Researcher: The target is a two-component response regulator from Clostridioides difficile, possibly just one domain of it: MERNFITVQIGTNLCKINTKDILYFKSELRKLTVVTFDKTLEYYGKLNDMETVLPSNFIRTHQRYIVNLNHVDSITQTYAKVQNEKIPISRKKYQEVVGKFTRYMLES

The starting minibinder is: QSLALNVVLQMLAFLAQMPEDLRKRALAFIRRYWKRNRDRLSEEDLLAIAGRLVQFFEENKDKSPEEIEELAEREIEREERKQQ

Modelled complex:
């Protein structure tokens, strides 16, 4: 079952975000930053929790990043390119990320 | 499997070196092949053929898109015979 939306609390507001619009998540301290095509939003959360609710096209590339494979243009040994951003891929995640990206790329 | 990983890594290296137009055409061609044959061939065989096709598109990058795809069909026939 693929989720179309996630819901996040930003301040006192509950915000609904279409997963198709999400480029990547970044964690810093106790906050997550979700970057979409249009905007960047911050909220309290953990990447581990997001991994359990995000659709299968999202992958943990690094202890501090989750990327949406739908918007990855290319992958090197050290990063995934998303628009003008280079999202790091940790050494221990590289084989898993490369394999999943390749299957996703070839089966899309 | 480490063999499948080696094929994937080589394929991604060739794709990274390709001009954008060639890369998009190669992927579109390989996706069509993959979709049509996923029930007939194992994932391992499909990956091996995809890897060869990426290399083949790079080797023939000086040819027109129509010419590359025609030649790629012949390359697929050769590769499939090797795997039988």
């Amino acid at each position: 079952m693929e989720r179309n939306f996630i819901t996040v609390q930003i301040g006192t507001n509950l915000c609904k975000i279409n997963t198709k619009d999400i480029l990547y998540f970044k964690s810093e301290l106790r906050k997550l930053t979700v970057v979409t095509f249009d905007k960047t939003l911050e909220y309290y959360g953990k990447l581990n929790d997001m991994e359990t609710v995000l659709p299968s096209n999202f992958i943990r590339t690094h202890q501090r990043y989750i990327v949406n494979l739908n918007h990855v243009d290319s992958i090197t040994q050290t990063y995934a390119k998303v628009q003008n951003e280079k999202i790091p891929i940790s050494r221990k995640k590289y084989q898993e990320v490369v394999g999943k990206f390749t299957r996703y790329m070839l089966e899309s | 499997q480490s063999l499948a990983l080696n094929v994937v890594l080589q394929m991604l290296a060739f794709l990274a070196q390709m001009p954008e137009d060639l890369r998009k055409r190669a992927l579109a061609f390989i996706r069509r092949y993959w979709k049509r044959n996923r029930d007939r061939l194992s994932e391992e065989d499909l990956l091996a053929i995809a890897g060869r096709l990426v290399q083949f598109f790079e080797e023939n990058k000086d040819k027109s898109p129509e010419e590359i795809e025609e030649l790629a069909e012949r390359e697929i026939e050769r590769e499939e015979r090797k795997q039988q």

Modeller: All structures and outcomes here are predictions, with no binding measurements behind them.

Researcher: What does V54A, in the binder's helix 3, do?

Modeller: The starting design has no reliable placement on the target, so V54 has no contacts to describe. The mutation is predicted to be beneficial and is kept. A54 makes no consistent target contact, so any explanation is indirect; perhaps the smaller side chain helps the binder's helices settle together.

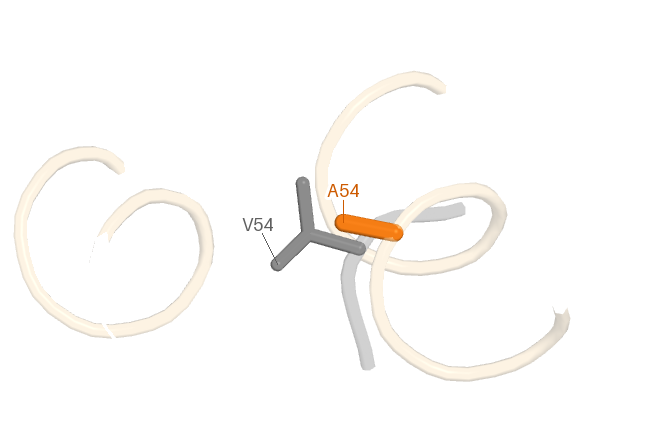
Binder mutation V54A, with the old side chain gray and the new orange; target residues, blue in close-ups, are too distant to appear here. Throughout, dashed lines are the polar contacts of just the one model drawn; the discussion ignores those that don't recur across predictions.

Researcher: And V8Q in helix 1, added to that?

Modeller: V8 rests against target T102. The change is predicted to be neutral and is not kept. Q8 touches target V98 and T102 and hydrogen-bonds to T102 and the G99 backbone, while binder M11 gains target L106. The new bonds may only repay the cost of taking glutamine out of water.

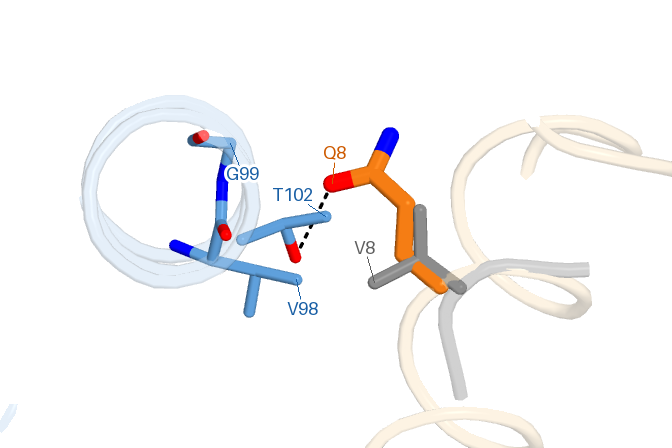
V8Q with target V98, G99 and T102.

Researcher: What about L3E/L12I/R31K?

Modeller: In helix 1, L3 touches target T102, and L12 lies against target F101 and M105. R31, in helix 2, hydrogen-bonds to the target's M105 backbone and contacts its L106. Predicted affinity is lower than with V54A alone, and the binding mode becomes uncertain. Altered packing or a lost hydrogen bond could be responsible, but the mutations cannot be separated.

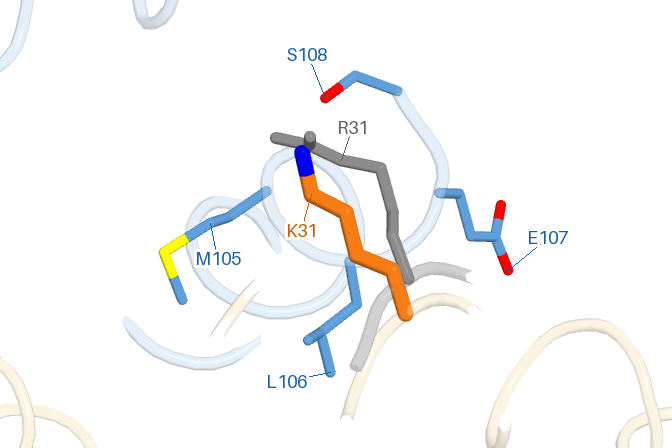
R31K with target M105, L106, E107 and S108.

Researcher: How does M11Q fare?

Modeller: M11, in helix 1, only grazes target T102 and M105. This candidate comes out far behind in the prediction, with no dependable bound arrangement. Despite those light contacts, the position probably needs a nonpolar side chain, either for the target's greasy surface or for the binder's own fold.

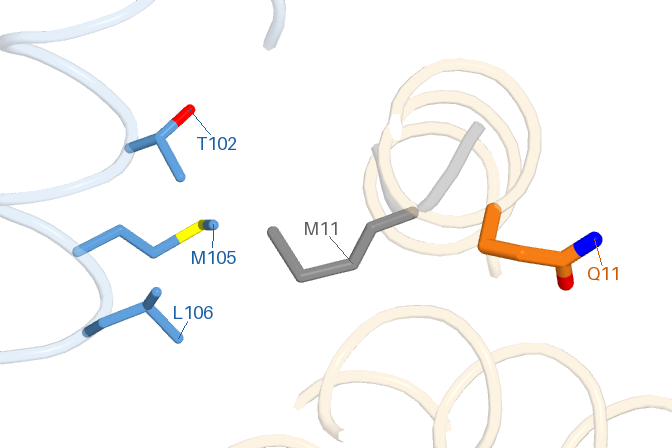
M11Q overlaid on the earlier design's pose, with target T102, M105 and L106.

Researcher: And L5A, in the same helix?

Modeller: L5 sits against target Y94 and V98. The modelled interaction gets weaker, and the binder's placement is no longer clear. Alanine is probably too short to cover that hydrophobic patch.

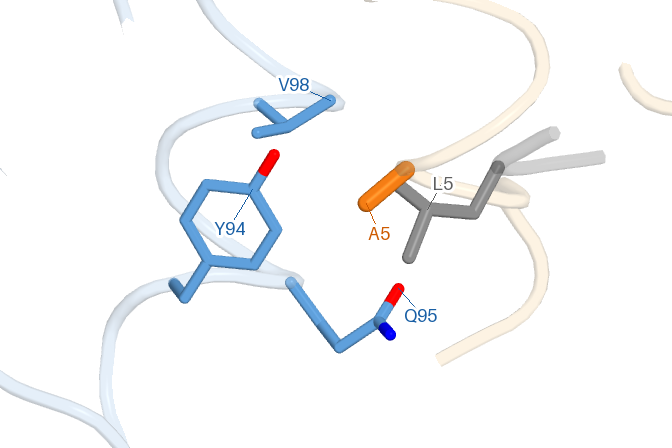
L5A with target Y94, Q95 and V98.

Researcher: What happens with K35D/R38E/E43D?

Modeller: In helix 2, K35 hydrogen-bonds to the backbone of target S108, and R38 forms a salt bridge with target E107. E43, in helix 3, pairs with target R103 but also lies near the like-charged E107. The combination is predicted to be strongly deleterious, leaving no trustworthy pose. Turning two positive charges negative near target E107 plausibly causes repulsion, though no mutation is isolated. The best design so far still carries only V54A.

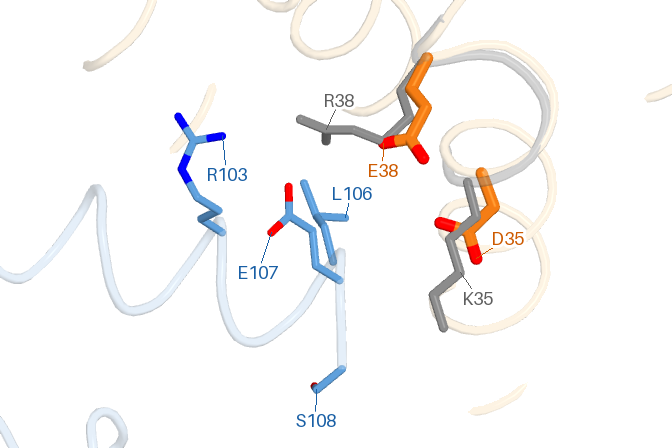
K35D and R38E superimposed on the earlier pose, with target R103, L106, E107 and S108.

Researcher: What does L5F/A50V/D62G give?

Modeller: L5 contacts target Y94 and V98, whereas A50 in helix 3 and D62 in a loop have no regular target partner. Predicted affinity is higher, and all three mutations carry forward. F5 reaches target Q95 as well as Y94 and V98, V50 and G62 make no lasting contact, and binder E43 is no longer close to target E107. Broader coverage by the aromatic ring would fit the loss with alanine, but the credit belongs to the set.

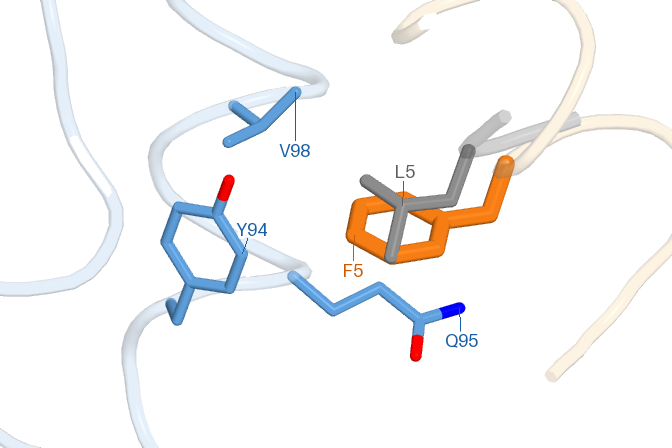
L5F with target Y94, Q95 and V98.

Researcher: And A4L/V8Q/M11L, all in helix 1?

Modeller: A4 has no stable contact, V8 touches target T102, and M11 brushes target T102 and M105. This candidate comes out ahead in the prediction and becomes the best design so far. L4 still has no partner, Q8 stays against target T102, and L11 meets target L106. Since V8Q alone is neutral in the earlier background, the leucines may be what helps, though neither is tested alone.

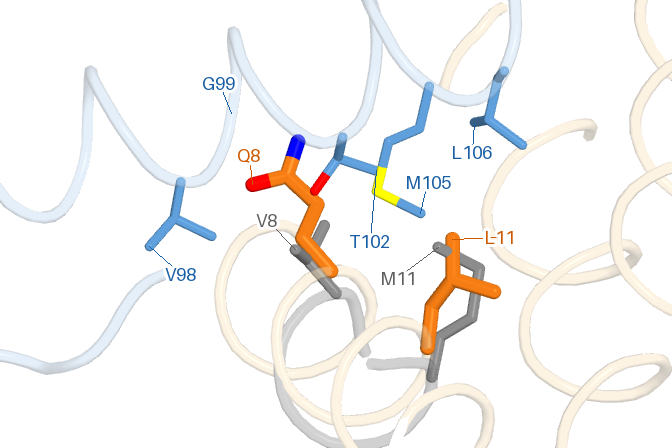
V8Q and M11L with target V98, G99, T102, M105 and L106.

Researcher: What about V50R in helix 3?

Modeller: In the best design so far, V50 now leans on target L106. The modelled interaction gets much weaker, and no convincing complex emerges. A long, charged arginine probably fits poorly beside that leucine, where small nonpolar alanine and valine are both accommodated.

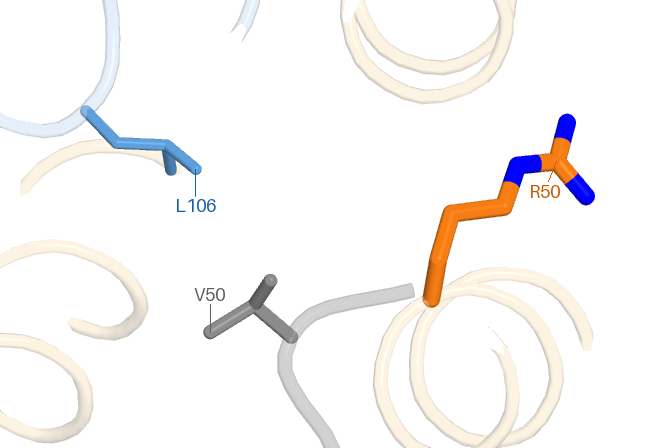
V50R placed on the earlier pose, with target L106.

Researcher: How about F5P/Q8R/R38Q?

Modeller: F5 covers target Y94, Q95 and V98, Q8 contacts target T102, and R38 now only skims target E107. Predicted affinity is far lower, and the pose is too uncertain to assign contacts. Proline removes the ring and may distort helix 1, while arginine could be repelled by target R103. Their shares, and that of R38Q, are unknown.

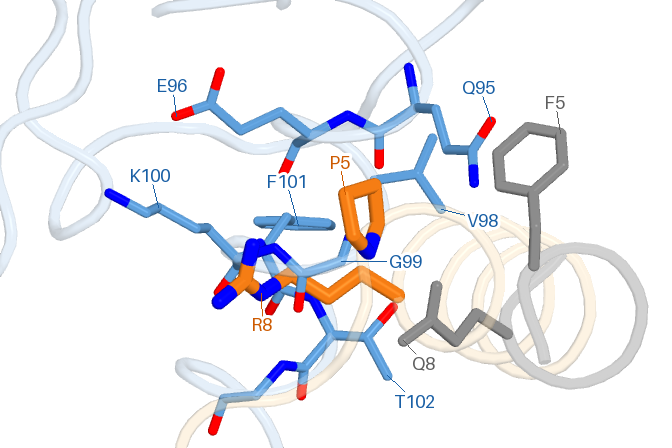
F5P and Q8R overlaid on the earlier pose, with target residues including Q95, V98, T102 and R103.

Researcher: What does L47F do in helix 3?

Modeller: L47 makes only glancing contact with target T102 and L106. The modelled interaction gets stronger, so the mutation is kept. F47 packs against target T102, R103 and L106. Binder L12 gains target T102 and binder E43 packs against target R103, although binder L11 loses target L106. The larger ring seems to fill space that leucine leaves open.

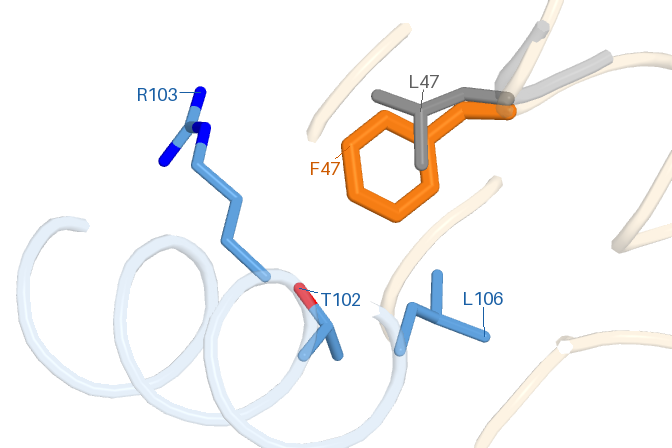
L47F with target T102, R103 and L106.

Researcher: And E66A in helix 4?

Modeller: E66 has no persistent contact with the target. Predicted affinity is about the same, and the glutamate stays. A66 finds no partner either, which suggests this position matters little to the interface.

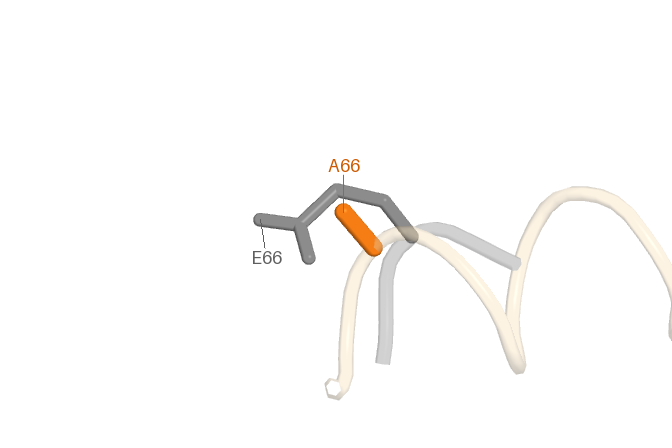
E66A, with no target residue near enough to show.

Researcher: What comes of L9Y in helix 1?

Modeller: L9 rests on target V98. The mutation is predicted to be deleterious and is dropped. Y9 only grazes target Y94 and V98, while binder E43 loses its packing on target R103 and binder F47 loses target T102. The bulkier, more polar tyrosine may nudge the binder out of its close fit.

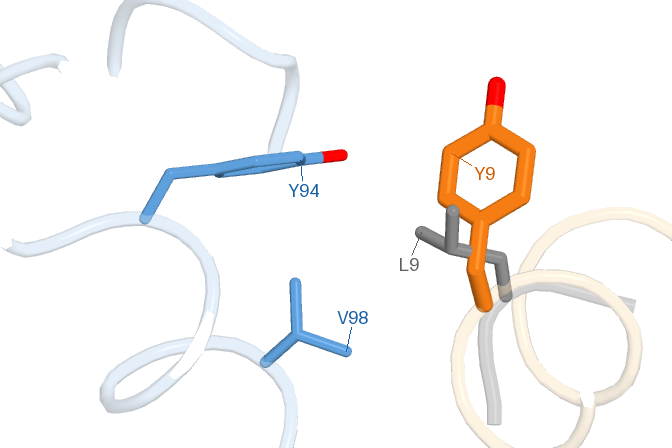
L9Y with target Y94 and V98.

Researcher: How does E43M fare?

Modeller: E43, in helix 3, both packs against target R103 and forms a salt bridge with it. The candidate comes out far behind in the prediction. M43 retains the packing but cannot pair with the charge. Binder Q8 gains a hydrogen bond to target T102 and binder L46 meets target L106, but binder L12 and F47 lose target M105 and R103, respectively. The salt bridge is probably the important loss.

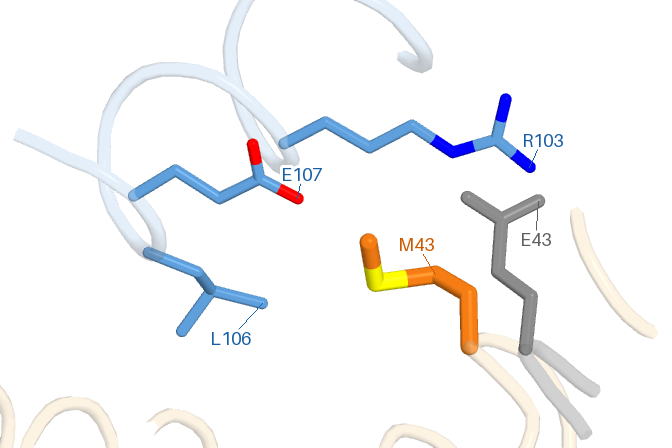
E43M with target R103, L106 and E107.

Researcher: And Q8E/L9W/L11N?

Modeller: These helix 1 residues touch target T102, V98 and M105, respectively. Together the mutations are predicted to be strongly deleterious, and the binder has no well-defined position. A large ring at 9 and an amide at 11 echo L9Y and M11Q, and the charge at 8 may add a penalty, but none can be blamed individually.

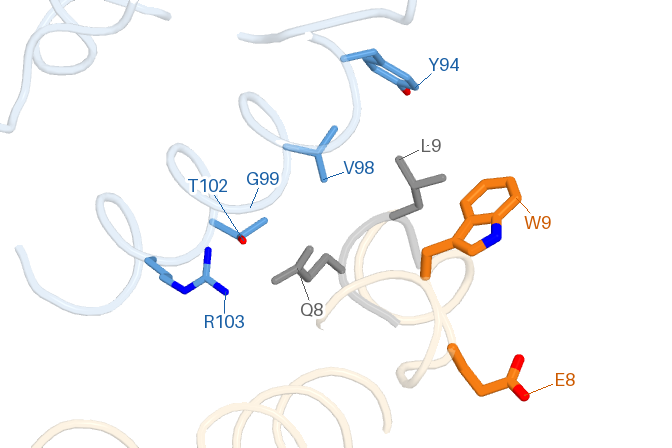
L9W and Q8E superimposed on the earlier pose, with target Y94, V98, G99, T102 and R103.

Researcher: What about Q8D by itself?

Modeller: Q8 lies against target T102. Predicted affinity is much lower, so glutamine remains. D8 keeps that contact and adds a salt bridge with target R103, and binder L11 regains target L106. However, binder L12 loses target T102, and binder E43 loses its packing on R103. Aspartate may compete with E43 for the arginine, and it is costly to bury and poor at supporting a helix. An extra salt bridge need not be a net gain.

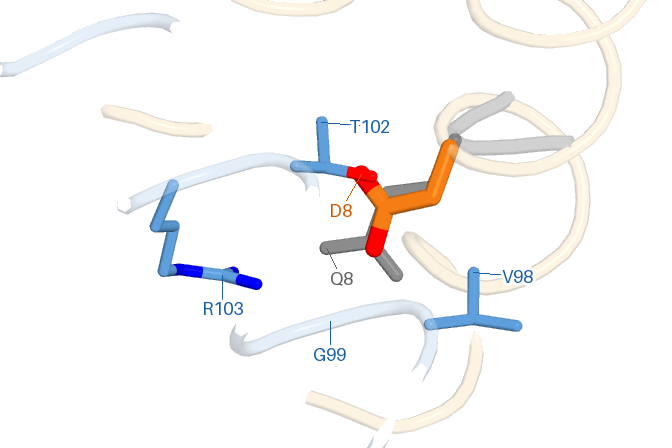
Q8D with target V98, G99, T102 and R103.

Researcher: What does V7A do in helix 1?

Modeller: V7 makes no consistent target contact. The mutation is predicted to be beneficial and is kept. A7 has no partner either, but binder L9 gains target Y94 and binder L11 gains target T102. Alanine favors helices and takes less room, so it may help its neighbors settle against the target.

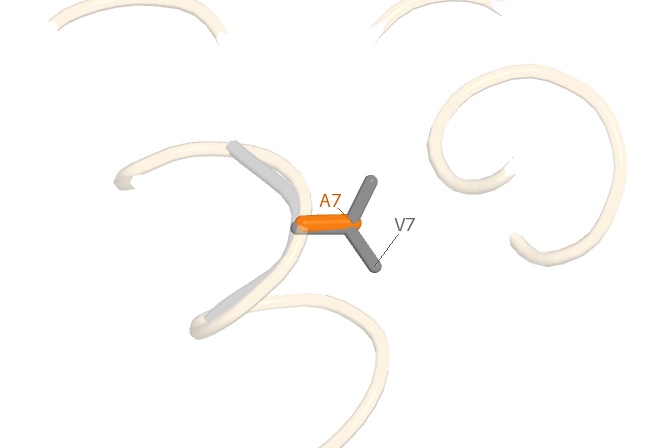
V7A, with no target residue close enough to be drawn.

Researcher: Which design is best overall?

Modeller: The one carrying A4L/L5F/V7A/V8Q/M11L/L47F/A50V/V54A/D62G. It comes out far ahead of the start in the prediction, with a confidently modelled interface. Its sequence is: QSLLFNAQLQLLAFLAQMPEDLRKRALAFIRRYWKRNRDRLSEEDLFAIVGRLAQFFEENKGKSPEEIEELAEREIEREERKQQ

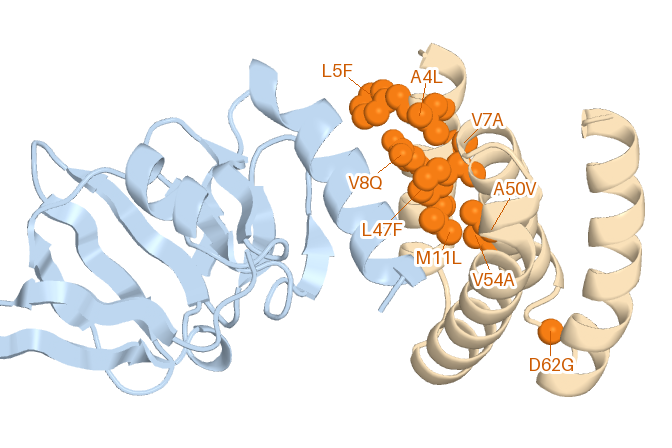
The final complex, with the target pale blue, the binder pale orange and side chains that differ from the start as orange spheres.

Researcher: So what does this target want from a binder?

Modeller: The predictions favor mostly hydrophobic coverage of the target's helical surface from Y94 to L106. From binder helix 1, F5 and L9 cover target Y94 and V98, L11 meets target T102, M105 and L106, and L12 reaches target I75, F101 and T102. Binder L15 and L27 contact target M105, while the binder's aromatic W34 and F47 both lie against target L106. Phenylalanine suits binder positions 5 and 47, leucine suits 9 and 11, and position 8 does best uncharged, as valine or glutamine.

They also favor polar partners around that patch. Binder E43 pairs with target R103, and binder R31 and K35 hydrogen-bond to the backbones of target M105 and S108. Away from direct contact, alanine is preferred over valine at binder positions 7 and 54.

On the binder, the predictions argue against alanine at 5, aspartate at 8, tyrosine at 9, a polar amide at 11, arginine at 50 and removing the charge at 43. Less certainly, because they appear only in combinations, they also disfavor proline in helix 1 and acidic residues at 35 and 38, near target E107.